# A nanobody against the strand and tail of a GIY-YIG nuclease

A tryptophan flanked by two prolines sits near the C terminus of this target, a GIY-YIG nuclease family protein from Nevskiaceae. That tail and a nearby strand offer a binder nonpolar rings to rest against and backbone groups to hydrogen-bond with.

Target sequence: MPDSPAPAPWYVYMLECTGDLLYTGVTPDVAQRFEKHRSGRGAAFTRINPPLRVLAALACENRSAALKAEAALKKRRRPAKLAWVRENPWPT

Starting nanobody: QVQLQESGGGLVQAGGSLRLSCAVSGSISRIVIMGWYRQAPGKQREFVASIFSSGSIYYRDSVKGRFTISRDNAKNTVYLQMNSLKPEDTAVYYCNAKVFLRAGDGVAKNYWGQGTQVTVSS

A model of the two together, with the target as the first chain:
């Protein structure tokens, strides 16, 4: 192979949780991370407010880029978060 | 300029088959995810199938076992083989690609095709 394999992307993602709540996180594998949340092994927030589905995700080049995007997304108010969800449909 | 060109739509009888193609052209660094969405009149666009650069494949539950997504990496083309078509599959089918335009851009961009009509008559 003339080139090294491209590094696996990271994702910033958003979940719909019970109570009409939104959860934002980062992961290299959205499906795997969602299952951890569903099983109660993902985060305290999603243990208290169980996740219903993945609303959206956006691919990022690496973990650092995903963390930057996550920080920016967390600062948005709910209408802007929902606009972001519509712009970044997750294919699952 | 990045462009997605769908082809393969048309009119088919229920129980029939169609094969959709979507080619990505233009200057890009790499494709992360390619997939198909569909939209019927008066409805929201909905996910149909996706294929990740990792090889992972996902389907909407209602098409599992009937539709098959595949990819030709050399041609930057994704296909959707649609078998056992039903009238409820009638929609405009849109190709979507999530790509990095250049190394160092940080986040991927979404590109959409213009869509191809699939009509399934009973």
């Amino acid at each position: 192979m003339p080139d090294s394999p491209a590094p696996a992307p990271w994702y910033v993602y958003m979940l719909e949780c019970t109570g009409d709540l939104l959860y934002t996180g980062v992961t290299p594998d959205v499906a795997q991370r969602f299952e951890k949340h569903r099983s109660g092994r993902g985060a305290a927030f999603t243990r208290i407010n169980p996740p219903l589905r993945v609303l959206a995700a956006l691919a990022c080049e690496n973990r650092s880029a995903a963390l930057k995007a996550e920080a920016a997304l967390k600062k948005r108010r709910r209408p802007a978060k929902l606009a972001w969800v519509r712009e970044n449909p997750w294919p699952t | 300029q990045v462009q997605l060109q769908e082809s393969g739509g048309g009119l088919v009888q229920a129980g029939g088959s169609l094969r959709l193609s979507c080619a990505v052209s233009g200057s890009i660094s790499r494709i992360v995810i390619m997939g198909w969405y569909r939209q019927a009149p008066g409805k929201q666009r909905e996910f149909v199938a996706s294929i990740f650069s990792s090889g992972s494949i996902y389907y909407r539950d209602s098409v599992k076992g009937r539709f098959t997504i595949s990819r030709d990496n050399a041609k930057n083309t994704v296909y959707l083989q649609m078998n056992s078509l039903k009238p409820e599959d009638t929609a405009v089918y849109y190709c979507n690609a999530k790509v990095f335009l250049r190394a160092g851009d940080g986040v991927a961009k979404n590109y959409w095709g213009q869509g191809t009509q699939v009509t399934v008559s009973s």

Numbering runs sequentially along each chain, not by an antibody scheme. Every structure here, and every gain or loss, was estimated by computation rather than measured.

In the starting model, binder I33, Y37, F47, S50, F52, Y58 and W112 covered the target's tail of P89, W90, P91 and T92. CDR3 ran along target L58 to E61, while CDR1 reached target A6, P7 and P9. Each variant was made from the best design so far, called the parent, and compared with it.

## CDR3 along the target's strand

With V107E, computed binding went down sharply. The CDR3 valine had rested against target L58, and the glutamate variant had no reliable pose. A charge beside leucine might be costly, but the contacts did not establish a cause.

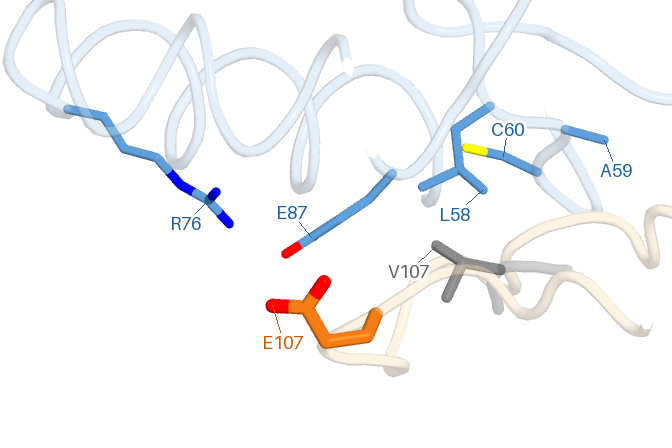
V107E laid onto the parent's pose near target L58, A59 and C60, with the old side chain gray, the new one orange and target residues blue. Here and below, any dashes link polar atoms that lie close in one sampled model; only those that persist from model to model count as bonds in the text.

I33L+R102G+V107E improved the modelled interface and became the parent. In CDR1, L33 kept isoleucine's contact with target W90 and also reached P91. In CDR3, G102 only grazed target E61, as arginine had, and E107 lay against target L58. Binder F100 gained contact with target P9, while binder G104 and G106 lost some backbone hydrogen bonding to target E61. The glutamate that was harmful alone was thus accommodated in this company, though neither companion edit could be singled out as the reason.

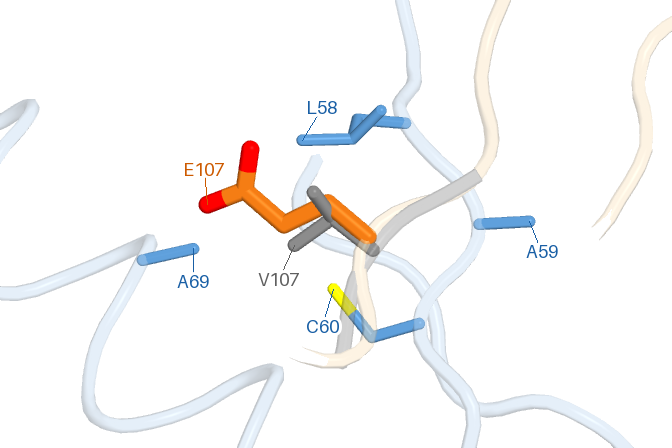
V107E beside target L58, A59, C60 and A69.

The modelled interface deteriorated badly with E107K+A108D, and no dependable pose emerged. Binder A108 had nestled against target A59, their backbones hydrogen-bonded. Aspartate may have been hard to bury in that close pairing, although the charge reversal beside target L58 could also have contributed.

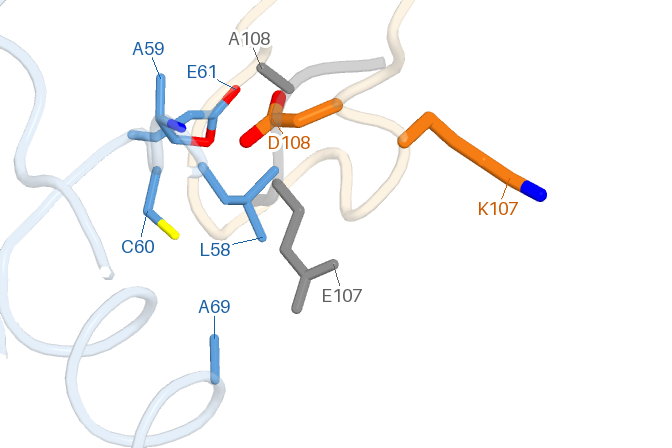
E107K+A108D laid onto the parent's pose along target L58 to E61.

## The tail and its surroundings

S50A raised computed binding and was carried forward. This CDR2 serine had hydrogen-bonded to the backbone of target P91 in the starting design, but in the parent it simply touched the proline, as did the new alanine. Removing a hydroxyl with no partner on the target probably made for a better match to the nonpolar ring.

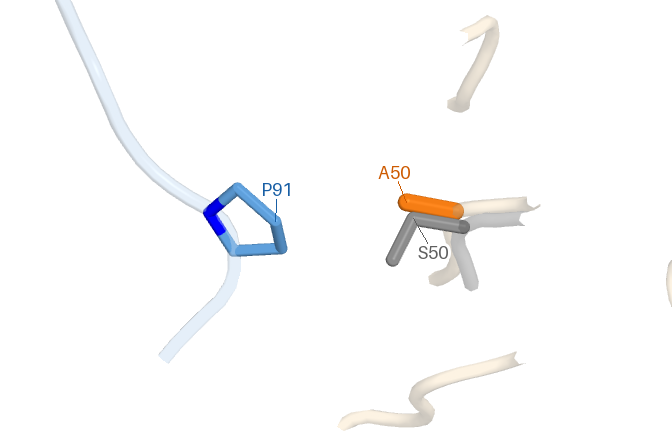
S50A next to target P91.

Computed binding fell steeply for R30K+L33Q+F100V, which could not be placed with confidence. Binder R30 had touched target A6 and hydrogen-bonded to the P7 backbone, binder L33 had covered target W90 and P91, and binder F100 had spanned target P9, A59, C60 and E61. A polar glutamine and a small valine plausibly weakened the nonpolar packing, but the edits' effects could not be separated.

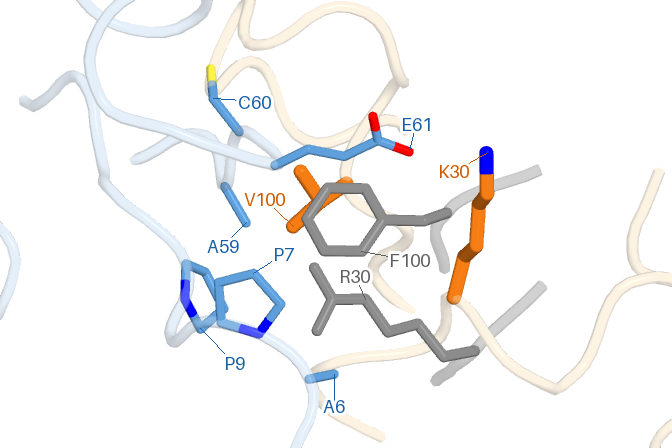
R30K and F100V laid onto the parent's pose near target A6, P7, P9 and A59 to E61.

K98L made the modelled interface deteriorate. The CDR3 lysine had lain against target W90 and donated a hydrogen bond to the P89 backbone. Leucine, whose side chain has no donor, met target L58 in a different pose. Lysine's long chain and polar tip seemed to help hold the nanobody on the tail.

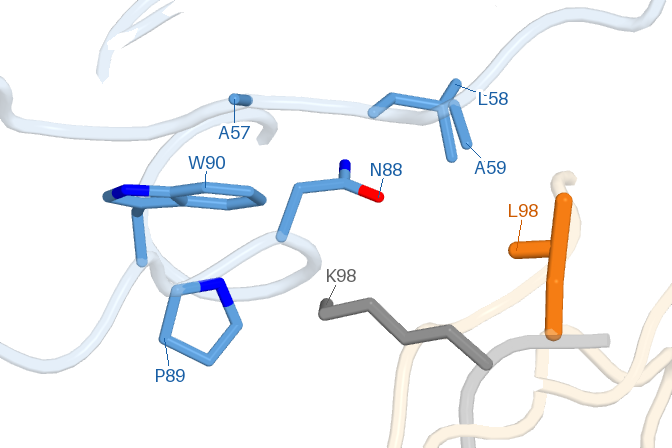
K98L among target L58, A59, P89 and W90.

R30N+L33Q+N110K sent computed binding far down and left no trustworthy pose. Asparagine lacked the reach of binder R30 toward target A6 and P7, and glutamine again put an amide where leucine had met the tail's rings. In CDR3, lysine replaced an asparagine that had hydrogen-bonded to the backbone of target E87. Any of these could have mattered.

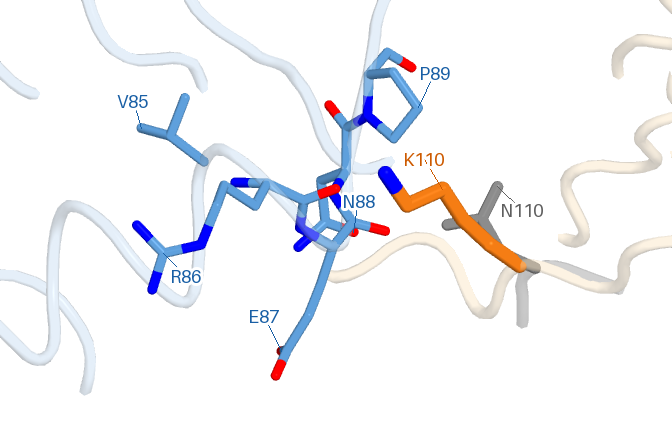
N110K laid onto the parent's pose beside target V85 to P89.

## Around target L58 and A59

With Y58K+A108S, the modelled interface improved, and this variant became the parent. In CDR2, Y58 had only brushed target P91, whereas the flexible lysine lay against both P91 and T92. Binder S108 preserved alanine's packing and backbone pairing with target A59 and added a side-chain hydrogen bond to that residue's backbone. Unlike the hydroxyl removed from binder position 50, this one had a partner. Either edit, or both, could explain the gain.

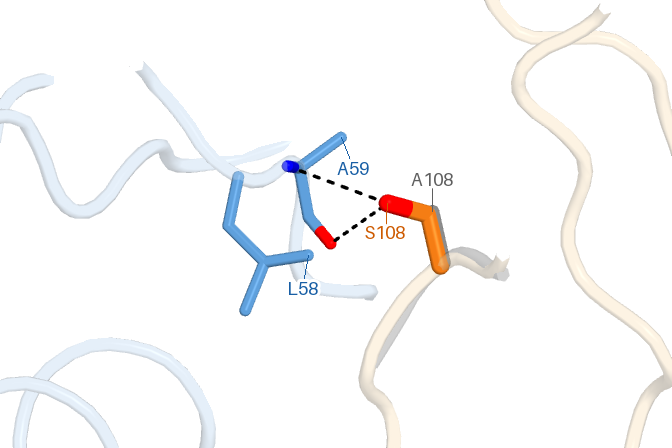
A108S alongside target L58 and A59.

E107F brought a large drop in computed binding. The binder's glutamate had leaned on target L58, and phenylalanine might seem a natural neighbour for leucine, yet no reliable pose was found. Since valine and glutamate had each fitted in some setting, the ring's bulk was a possible cause.

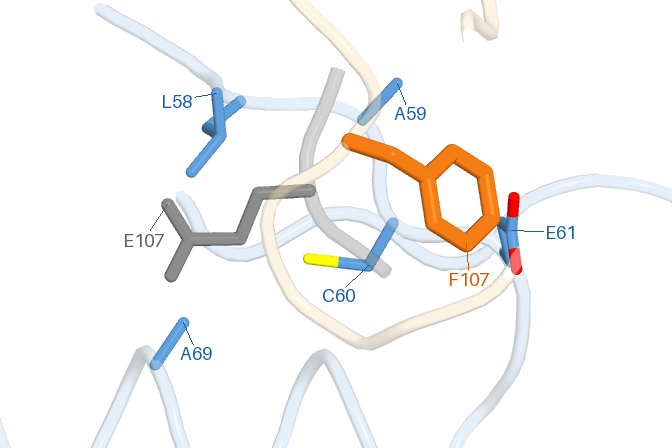
E107F laid onto the parent's pose near target L58, C60 and A69.

After V32M, the modelled interface deteriorated severely. The compact CDR1 valine had sat against target A59, while the longer methionine reached target P9 and Y11 instead. The pose shifted, binder R30 lost its hydrogen bond to target P7, and binder F100 came away from target P9. The extra length apparently disturbed the neighbouring contacts.

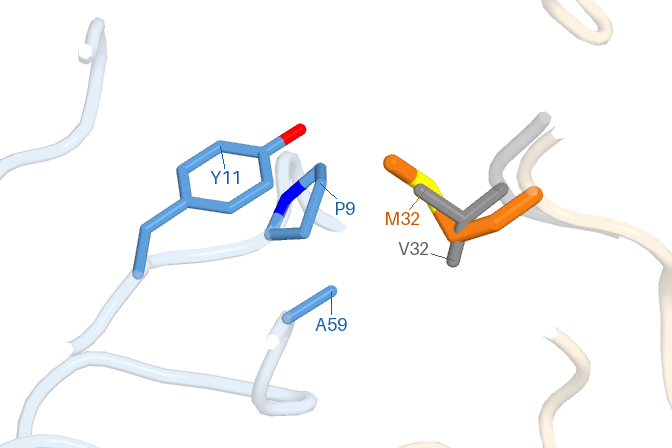
V32M with target P9, Y11 and A59.

V32L+S108A lowered computed binding. Binder L32 only skimmed target P9, Y11 and A59, giving up valine's firmer contact with A59. Binder A108 retained the backbone pairing with target A59 but lacked serine's additional hydrogen bond. Both edits may have loosened the hold on the same target residue.

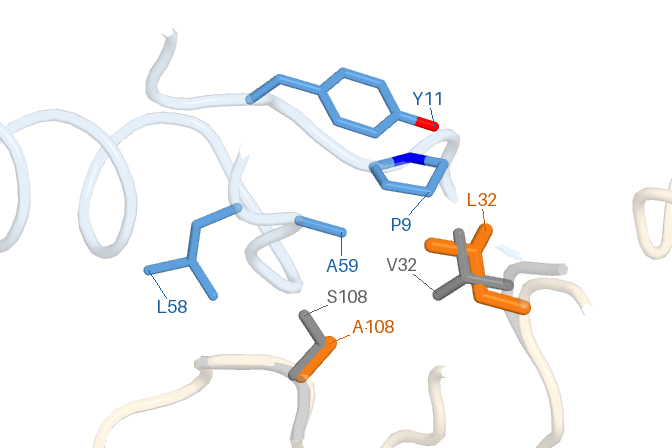
V32L+S108A around target P9, Y11, L58 and A59.

## CDR3 and CDR2 across strand and tail

Computed binding went down a long way with G102S+N110S. In the parent, binder N110 had hydrogen-bonded to target N88 and the E87 backbone, while binder G102 had hardly met target E61. The pose shifted, and neither serine kept a steady contact. Serine was perhaps too short to replace the asparagine, though losing glycine's flexibility could also have altered the loop.

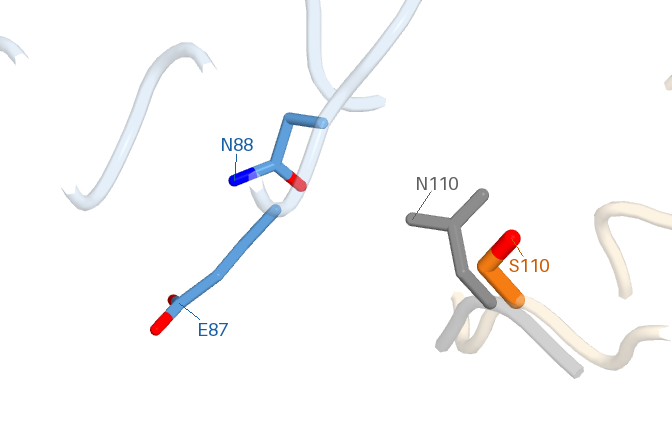
N110S near target E87 and N88.

F100L+S108K caused the modelled interface to deteriorate greatly, with no convincing pose. Leucine offered less surface than the ring that had bridged target P9 and the strand. Lysine put a long, charged chain where alanine and serine had fitted closely against target A59. Lost packing and crowding were both plausible causes.

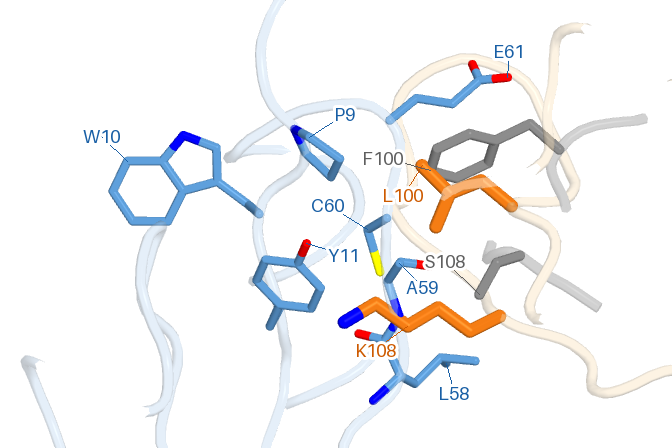
F100L+S108K laid onto the parent's pose near target P9, Y11 and L58 to E61.

For F52L+K58E+K98S, computed binding went down. Binder L52 kept target W90 but lost P91, and binder E58 kept target P91 but lost T92. Binder S98 made no lasting contact where lysine had engaged target P89 and W90. Each smaller side chain covered less of the tail, which probably accounted for the decline.

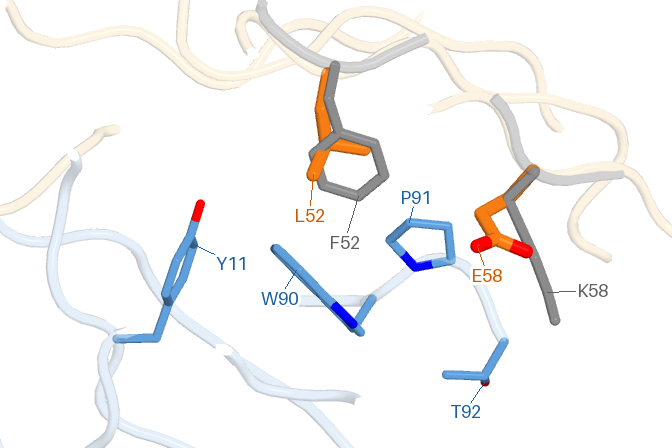
F52L and K58E beside target W90, P91 and T92.

The modelled interface deteriorated with K58Y+S108G. The restored tyrosine had no steady hold on the target, where lysine had met P91 and T92. Glycine maintained the backbone pairing with target A59 but lost serine's packing and side-chain hydrogen bond. Binder V32 gained contact with target Y11, evidently too little to compensate.

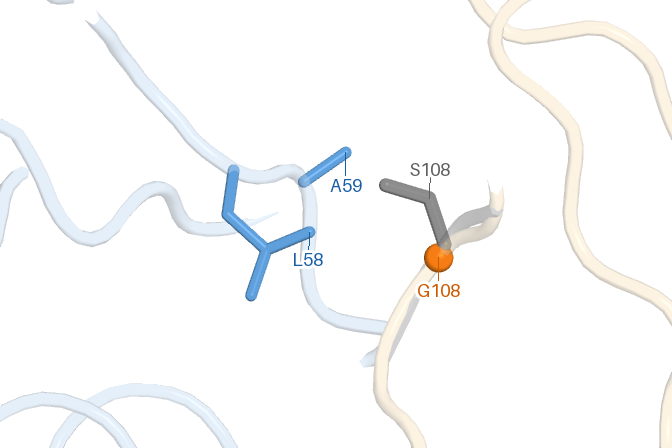
S108G alongside target L58 and A59.

F100Y+D105F drove computed binding down sharply. Binder F100 had covered target P9 and A59 to E61, while binder D105 had scarcely reached target A65. Both new rings settled against target W90 in a different pose. The added hydroxyl may have fitted the old site poorly, or the new phenylalanine may have favored another arrangement.

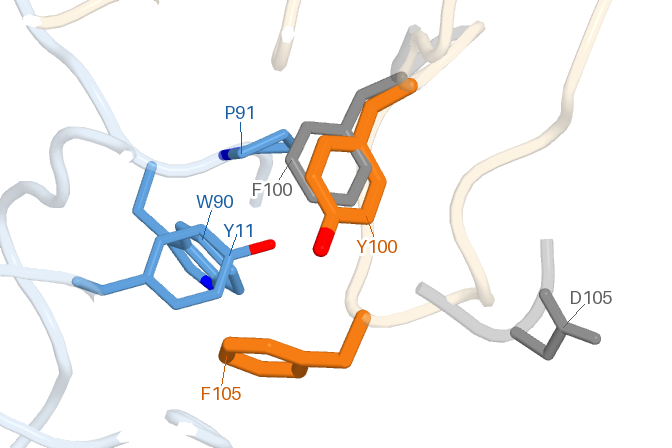
F100Y+D105F near target Y11, W90 and P91, with the parent laid onto the new pose.

## What this target wants from a binder

The best design carried I33L+S50A+Y58K+R102G+V107E+A108S. Its modelled interface was much improved over the start and was predicted with confidence.

Final nanobody: QVQLQESGGGLVQAGGSLRLSCAVSGSISRIVLMGWYRQAPGKQREFVAAIFSSGSIKYRDSVKGRFTISRDNAKNTVYLQMNSLKPEDTAVYYCNAKVFLGAGDGESKNYWGQGTQVTVSS

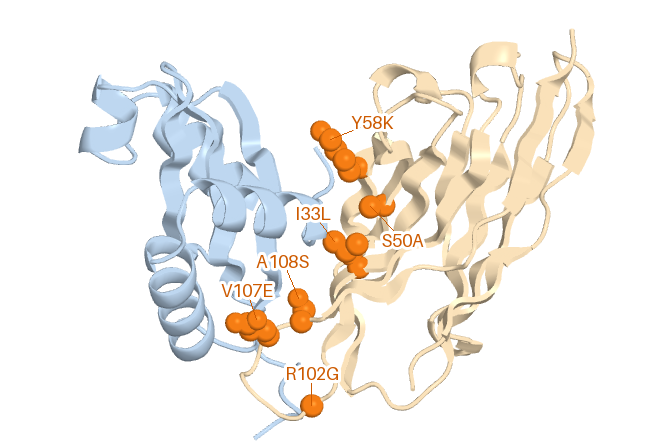
The final complex, with the target pale blue, the binder pale orange and side chains that differ from the start as orange spheres.

On the target's tail, the predictions favored broad nonpolar cover: binder L33 and F52 over W90 and P91, binder F47 and a small A50 against P91, and binder Y37 and W112 against P89. Long lysines suited binder positions 58 and 98, and binder K98, N110 and R45 supplied hydrogen bonds to the tail's backbone.

Along the strand, they favored backbone pairing from binder G106 and S108 to target E61 and A59, with serine's small hydroxyl reinforcing it. A compact V32 and an aromatic F100 from the binder completed the packing around target A59, while binder R30 held the target's N-terminal loop. Binder E107 was favored only in combination with other edits.

The predictions argued against longer side chains at binder position 32, phenylalanine at 107 and losing the lysine at 98. Charges at 108, glutamine at 33 and replacements of binder R30, F100 or N110 also fared poorly, though these were only tried alongside other edits, so their individual costs remained uncertain.